Substitutions in a nanobody against an Escherichia coli transcriptional regulator

The target is a helix-turn-helix transcriptional regulator from Escherichia coli.

Target sequence: MKGQTIKDVVMTINDVCELFNYTRRGVYKVMERHPDFPEPLARGHGVMLVWLKADVLAWYEIHKEELAKTRGGRGIKKCIHQK

Starting nanobody, numbered sequentially along the chain: EVQLLESGGGEVQPGGSLRLSCAASGFTVSEGAGSWYRQAPGKQREWVSTIFINGYIVYAESVKGRFTISRDNAKNTLYLQMSSLRAEDTAVYYCAANPARSRGSGFLDYGDFDYWGQGTLVTVKP

Predicted starting complex, target first:
């Protein structure tokens, strides 16, 4: 039986981009507009933003129609991966 | 130089308890993410628990309610308190850590942490 991974419990900024169908910049704008957006589990210089997956999914269910309209109807843009 | 040294492993009866310790040097445990992993013979290493820099804790479902991760900043040590142990918990247990200023997704990927201990064996008798 396969063991659970940490990615079953948390989401990175890249995962949030895929869920929202937003660029990284777009996700940051969402965080600015919504003070109720879940707090990251880790932050700091050089630390990738990470959230509890359940919190992001619950927030997304409430806001998903708003997010779709704000995107402006343009095609999916992928997050820029940091190397 | 960063070093992680696990201790506390041993043999225990089913339903028993053990506390594993991971003493850190060259790295402050409260300034990064700390994790426990385990590897049973013939199996892939699996994630057990993580404590994030802000103190938030997540557990694998298989250990939730039985294991507790913690850290002691004064001793610079990461702990795993294990209780209600079962035969399937038999494994070599490893601690892993990333400093706050980690380059990658180390604590999010199996095996991509910056620092790992050598492991301590836990055997739960049948």
């Amino acid at each position: 039986m396969k063991g659970q991974t940490i990615k079953d419990v948390v989401m990175t900024i890249n995962d949030v981009c895929e869920l929202f169908n937003y660029t990284r910049r777009g996700v940051y704008k969402v965080m600015e507009r919504h003070p109720d957006f879940p707090e990251p589990l880790a932050r700091g210089h050089g630390v990738m933003l990470v959230w509890l997956k359940a919190d992001v999914l619950a927030w997304y269910e409430i806001h998903k129609e708003e997010l779709a309209k704000t995107r402006g109807g343009r095609g999916i843009k992928k997050c820029i991966h940091q190397k | 130089e960063v070093q992680l040294l696990e201790s506390g492993g041993g043999e225990v009866q089913p339903g028993g308890s053990l506390r594993l310790s991971c003493a850190a040097s060259g790295f402050t445990v409260s300034e990064g993410a700390g994790s426990w992993y385990r590897q049973a013979p013939g199996k892939q290493r699996e994630w057990v628990s993580t404590i994030f820099i802000n103190g938030y804790i997540v557990y694998a479902e298989s250990v939730k309610g039985r294991f507790t991760i913690s850290r002691d900043n004064a001793k610079n040590t990461l702990y795993l308190q294990m209780s209600s142990l079962r035969a399937e918990d038999t494994a070599v247990y490893y601690c892993a850590a990333n400093p706050a200023r980690s380059r990658g997704s180390g604590f999010l990927d199996y095996g991509d942490f910056d620092y790992w201990g050598q492991g301590t064996l836990v055997t739960v008798k049948p």

All structures here are computational predictions, and each effect is calculated from the modelled interface rather than measured.

The substitution G111D, in the binder's CDR3, is predicted to leave binding about the same. The glycine has no lasting target contact, and the aspartate only grazes target K7. As the pose shifts, binder Y110 meets target I6 while binder F107 leaves target V50, possibly an even exchange. The starting nanobody remains the parent, the design on which further substitutions are made.

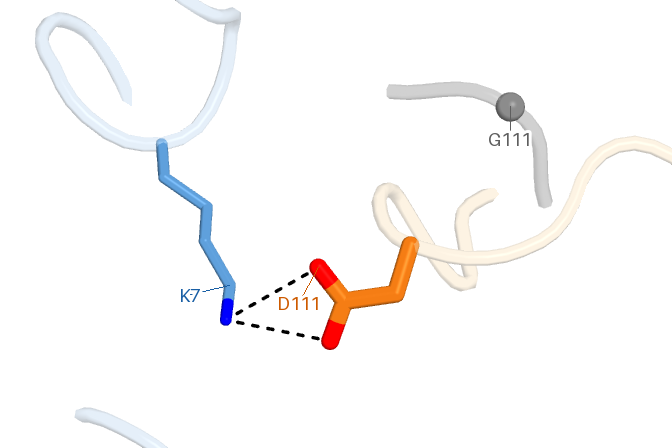
G111D near target K7, with the old residue in gray, the new in orange and the target's residues in blue. Here and below, any dashes link polar atoms that lie close in one sampled model; some don't hold up in repeat predictions, and the text doesn't count them.

Combining S102G and Y110W in CDR3 also makes little difference to predicted binding. Binder position 102 gives up only a faint touch on target G46, and neither aromatic residue at 110 holds a contact with the target.

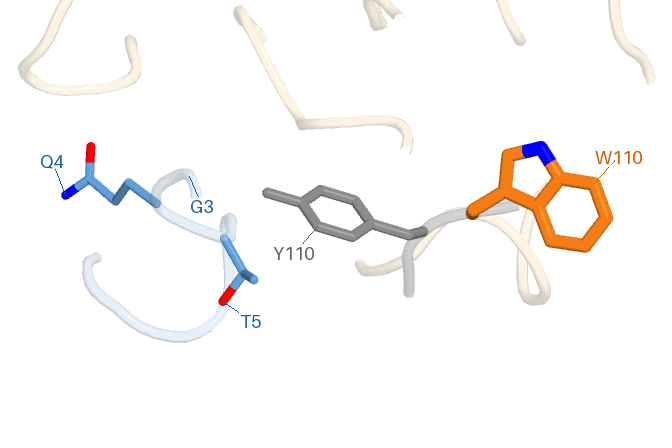
Y110W, shown with target G3, Q4 and T5.

T50R with D109S is predicted to impair binding. In the parent, CDR2 residue T50 rests against target I6, and CDR3 residue D109 forms a salt bridge with target K7. The variant cannot be placed reliably, so its contacts are unknown. A long, charged arginine may suit the isoleucine poorly, and serine cannot keep the ion pair.

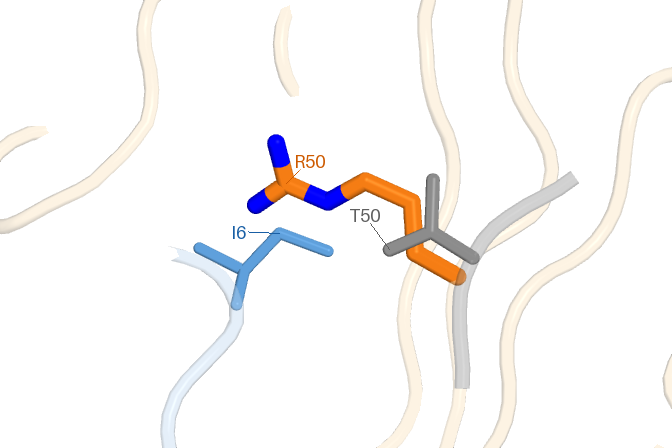
T50R, shown with target I6.

The design carrying F52V and S102E is predicted to bind worse. The parent's F52, in CDR2, lies against target V10 and L41, whereas its S102 merely brushes target G46. No dependable pose emerges, but valine may be too short to cover the hydrophobic surface that the ring reaches.

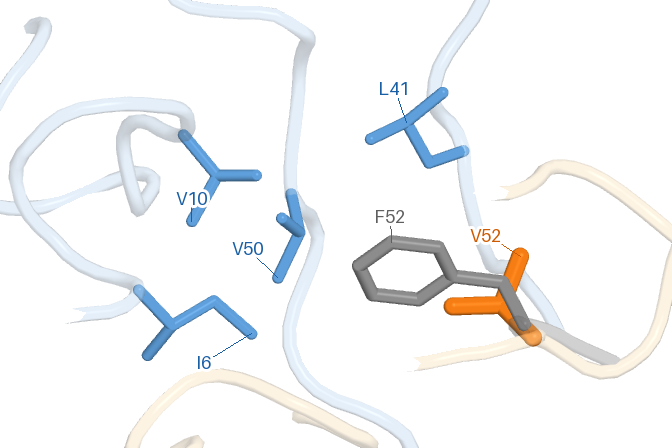
F52V, shown with target I6, V10, L41 and V50.

With I53Y and V58M in CDR2, the modelled interaction gets weaker. The parent's I53 sits on target A42 and its V58 on target V9. Larger side chains could crowd these small nonpolar partners, although the variant's placement is too uncertain to show this.

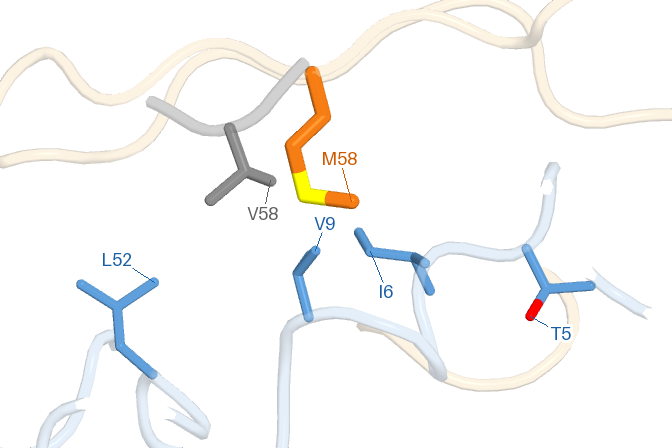
V58M, shown with target T5, I6, V9 and L52.

S102R and Y110L together have no clear effect on predicted binding. The arginine skims target G46 just as the serine does. The leucine settles against target I6 and K7, where the tyrosine has no stable contact, yet the added packing brings no evident gain.

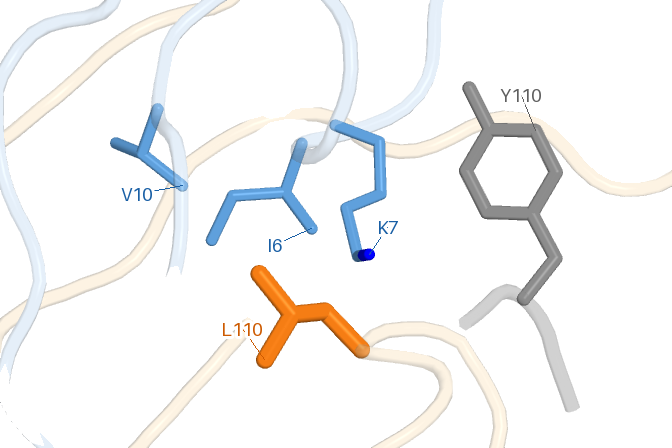
Y110L, shown with target I6, K7 and V10.

Pairing Y56F with D109T leaves the modelled interaction essentially unchanged. The CDR2 ring at 56 keeps target L41 but loses L52, and the threonine reduces the salt bridge with target K7 to a glancing contact. That ion pair therefore seems dispensable in this pose. The parent is still the starting nanobody.

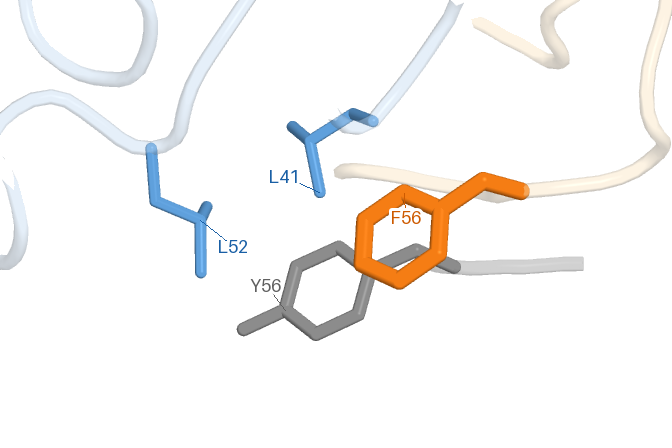
Y56F, shown with target L41 and L52.

G104Y and L108S, both in CDR3, are predicted to improve binding. The tyrosine reaches target K83 from a previously unengaged position, while the serine gives up the leucine's packing on target I6 and T12, retaining a light touch on T12. The pose shifts, bringing binder F52 onto target V50, binder S105 onto target V47 and binder F107 onto target I6. The benefit may lie in this resettling, though neither substitution can be credited alone. This design becomes the parent.

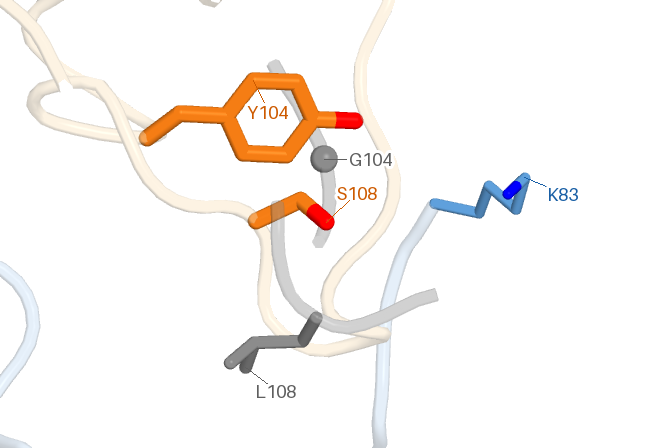
L108S and G104Y, shown with target K83.

F107I with D109N is predicted to destabilize the complex. In the new parent, F107 covers target I6, V10, T12 and V50. Binder D109, despite the nearby negative charge of target D15, now hydrogen bonds to target T12, N14 and H81, and through its backbone to K7. The isoleucine only grazes target I6 and the asparagine target K7, and a salt bridge from binder D112 to target K83 disappears. Preserving hydrophobicity at one site and shape at the other is apparently not enough.

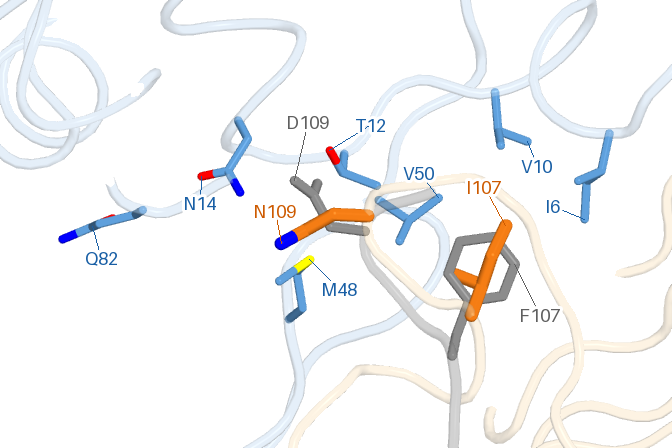
D109N and F107I, shown with target I6, V10, T12, N14 and V50.

On its own, the CDR2 substitution N54G is predicted to stabilize the complex. The asparagine hydrogen bonds to the backbone of target L41 and rests on A42, while the glycine makes no persistent contact. Binder Y56 gains packing on target L52, and binder D112 loses its salt bridge with target K83. These contacts do not readily explain the gain; glycine may let the loop adopt a less strained shape. N54G is carried forward.

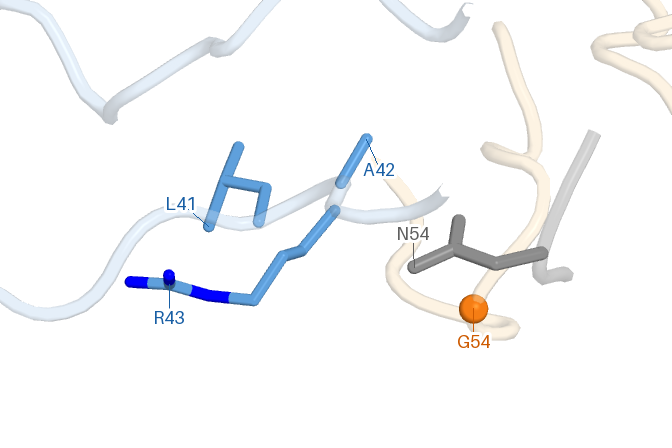
N54G, shown with target L41, A42 and R43.

With A100W and D109H in CDR3, the modelled interaction gets much weaker. Unlike the alanine, the tryptophan engages the target, at G46, V47 and M48. The histidine, however, lies against target K83 and lacks the aspartate's hydrogen bonds to target K7, T12, N14, H81 and Q82. The binder moves, and its F107 leaves target I6, V10 and T12. The new packing seems a poor trade for these losses.

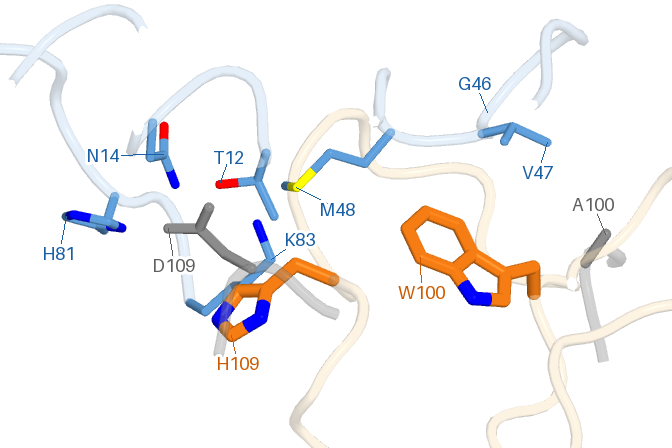
D109H and A100W, shown with target T12, N14, G46, V47, M48, H81 and K83.

F52L with Y56F is predicted to impair binding. The leucine keeps target L41 but no longer reaches V10 or V50, whereas either ring at 56 contacts target L41 and L52. Farther away, binder F107 loses target T12, and binder D109 loses its hydrogen bonds to target K7 and T12. Since Y56F is tolerated in an earlier design, F52L is the likelier cause.

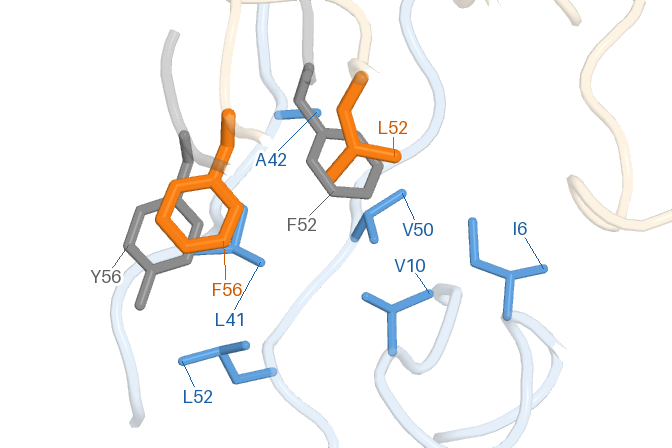
F52L and Y56F, shown with target V10, L41, V50 and L52.

The design with F107W and D109T is predicted to bind far worse. In an altered pose, the tryptophan abandons the phenylalanine's site on target I6, V10, T12 and V50 and only skims G46 and M48. The threonine keeps none of the aspartate's hydrogen bonds, and binder Y110 parts from target K83. The indole may be too bulky, and D109T, tolerated in the starting pose, may cost more now that the aspartate has a polar network to lose.

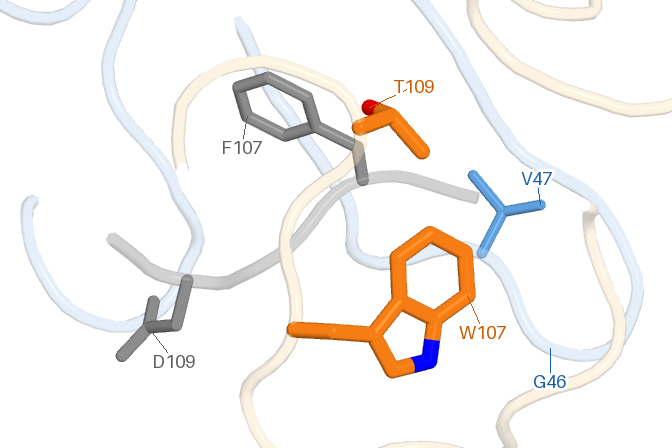
D109T and F107W, shown with target G46 and V47.

Y56G in CDR2 and S105Y in CDR3 are together predicted to improve binding. The glycine exchanges ring packing on target L41 and L52 for a main-chain hydrogen bond with L41. Where the serine only brushes the target, the new tyrosine lies against G46, V47 and Q82 and pairs its backbone with that of target M48. Binder I53 gains a similar bond with target R43, while binder F52 and V58 add packing on target I6 and V10, respectively. Both loops seem to fit more closely, and this design becomes the parent.

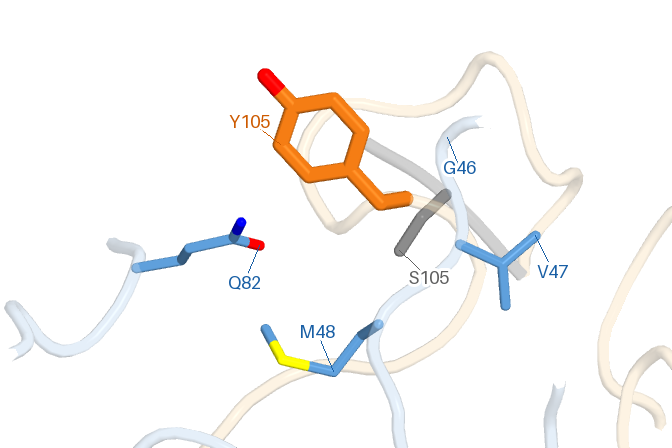
S105Y, shown with target G46, V47, M48 and Q82.

F52T with Y110D is predicted to destabilize the complex severely. Binder F52 spans target I6, V10, L41, A42 and V50; threonine packs only against A42, with a hydrogen bond to the L41 backbone. The aspartate loses the tyrosine's faint contacts with target K7, H81 and Q82. The pose changes, breaking the backbone bond between binder I53 and target R43. As other substitutions at 110 are tolerated earlier, losing the ring at 52 probably matters most.

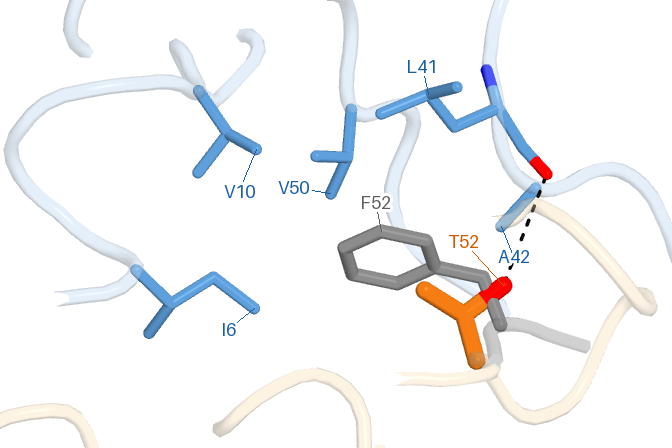
F52T, shown with target I6, V10, L41, A42 and V50.

The modelled interaction gets weaker with Y105S and D109N. The binder shifts, and neither new residue keeps a stable hold on the target. Gone are the tyrosine's contacts with target G46, V47, M48 and Q82, the aspartate's hydrogen bonds, and the packing of binder Y104 on target K83. Either substitution could be responsible.

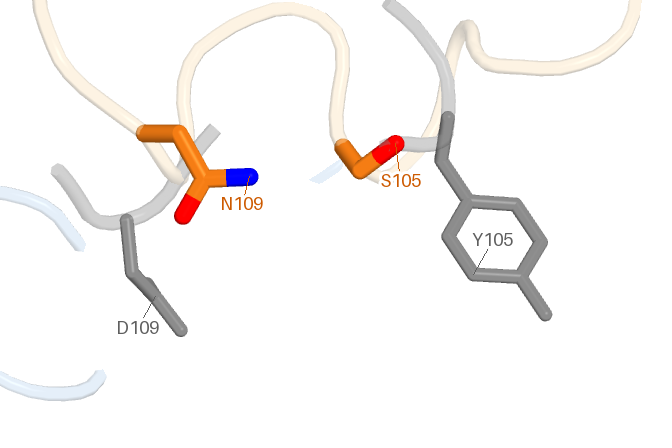
D109N and Y105S, with no target residue near enough to be drawn.

A design combining G32A in CDR1 with Y105H is predicted to bind better. Neither residue at 32 engages the target. The histidine keeps the packing on target V47 and the backbone bond with M48, and trades packing on target G46 and Q82 for a hydrogen bond to the G46 backbone. Binder Y104, D109 and Y110 gain hydrogen bonds with target Q82, although Y104 leaves target K83 and D109 loses its bond to target H81. Better polar pairing may explain the result, but an indirect effect of the alanine cannot be excluded. Both substitutions are kept.

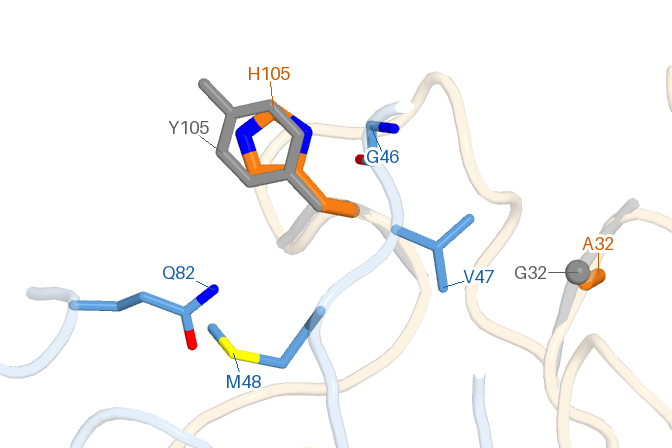
Y105H and G32A, shown with target G46, V47, M48 and Q82.

This design is the best overall and is predicted, with a confidently modelled interface, to bind far better than the starting nanobody. It carries G32A, N54G, Y56G, G104Y, S105H and L108S.

Final sequence: EVQLLESGGGEVQPGGSLRLSCAASGFTVSEAAGSWYRQAPGKQREWVSTIFIGGGIVYAESVKGRFTISRDNAKNTLYLQMSSLRAEDTAVYYCAANPARSRYHGFSDYGDFDYWGQGTLVTVKP

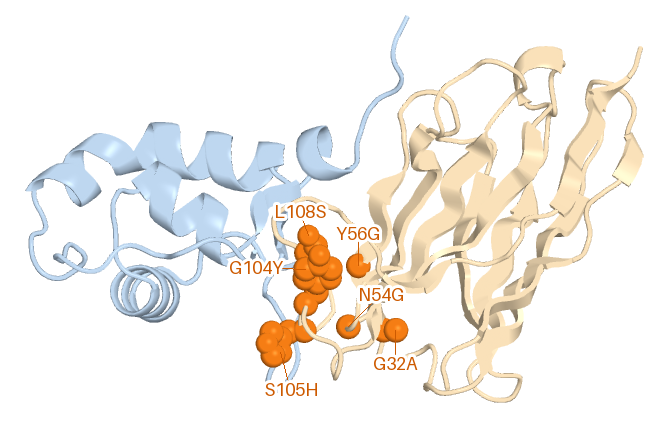
The final complex, with the target in pale blue, the binder in pale orange and side chains that differ from the start as orange spheres.

The predictions favor a binder that covers the target's hydrophobic surface around I6, V10, L41 and V50 with phenylalanines at 52 and 107, supported by binder W47, T50 and V58. Beside this core, they favor aspartate at binder 109, hydrogen bonded to target T12, N14 and Q82, and tyrosine at 104 paired with a small serine at 108. Along the target loop from L41 to M48, they favor backbone pairing, with glycines at binder 54 and 56 and a polar ring such as histidine at 105.

The changes to avoid, though each appears only alongside another substitution, are smaller side chains at binder 52, isoleucine or tryptophan at 107, added bulk at 50, 53 or 58, and replacement of D109 once its hydrogen-bond network has formed.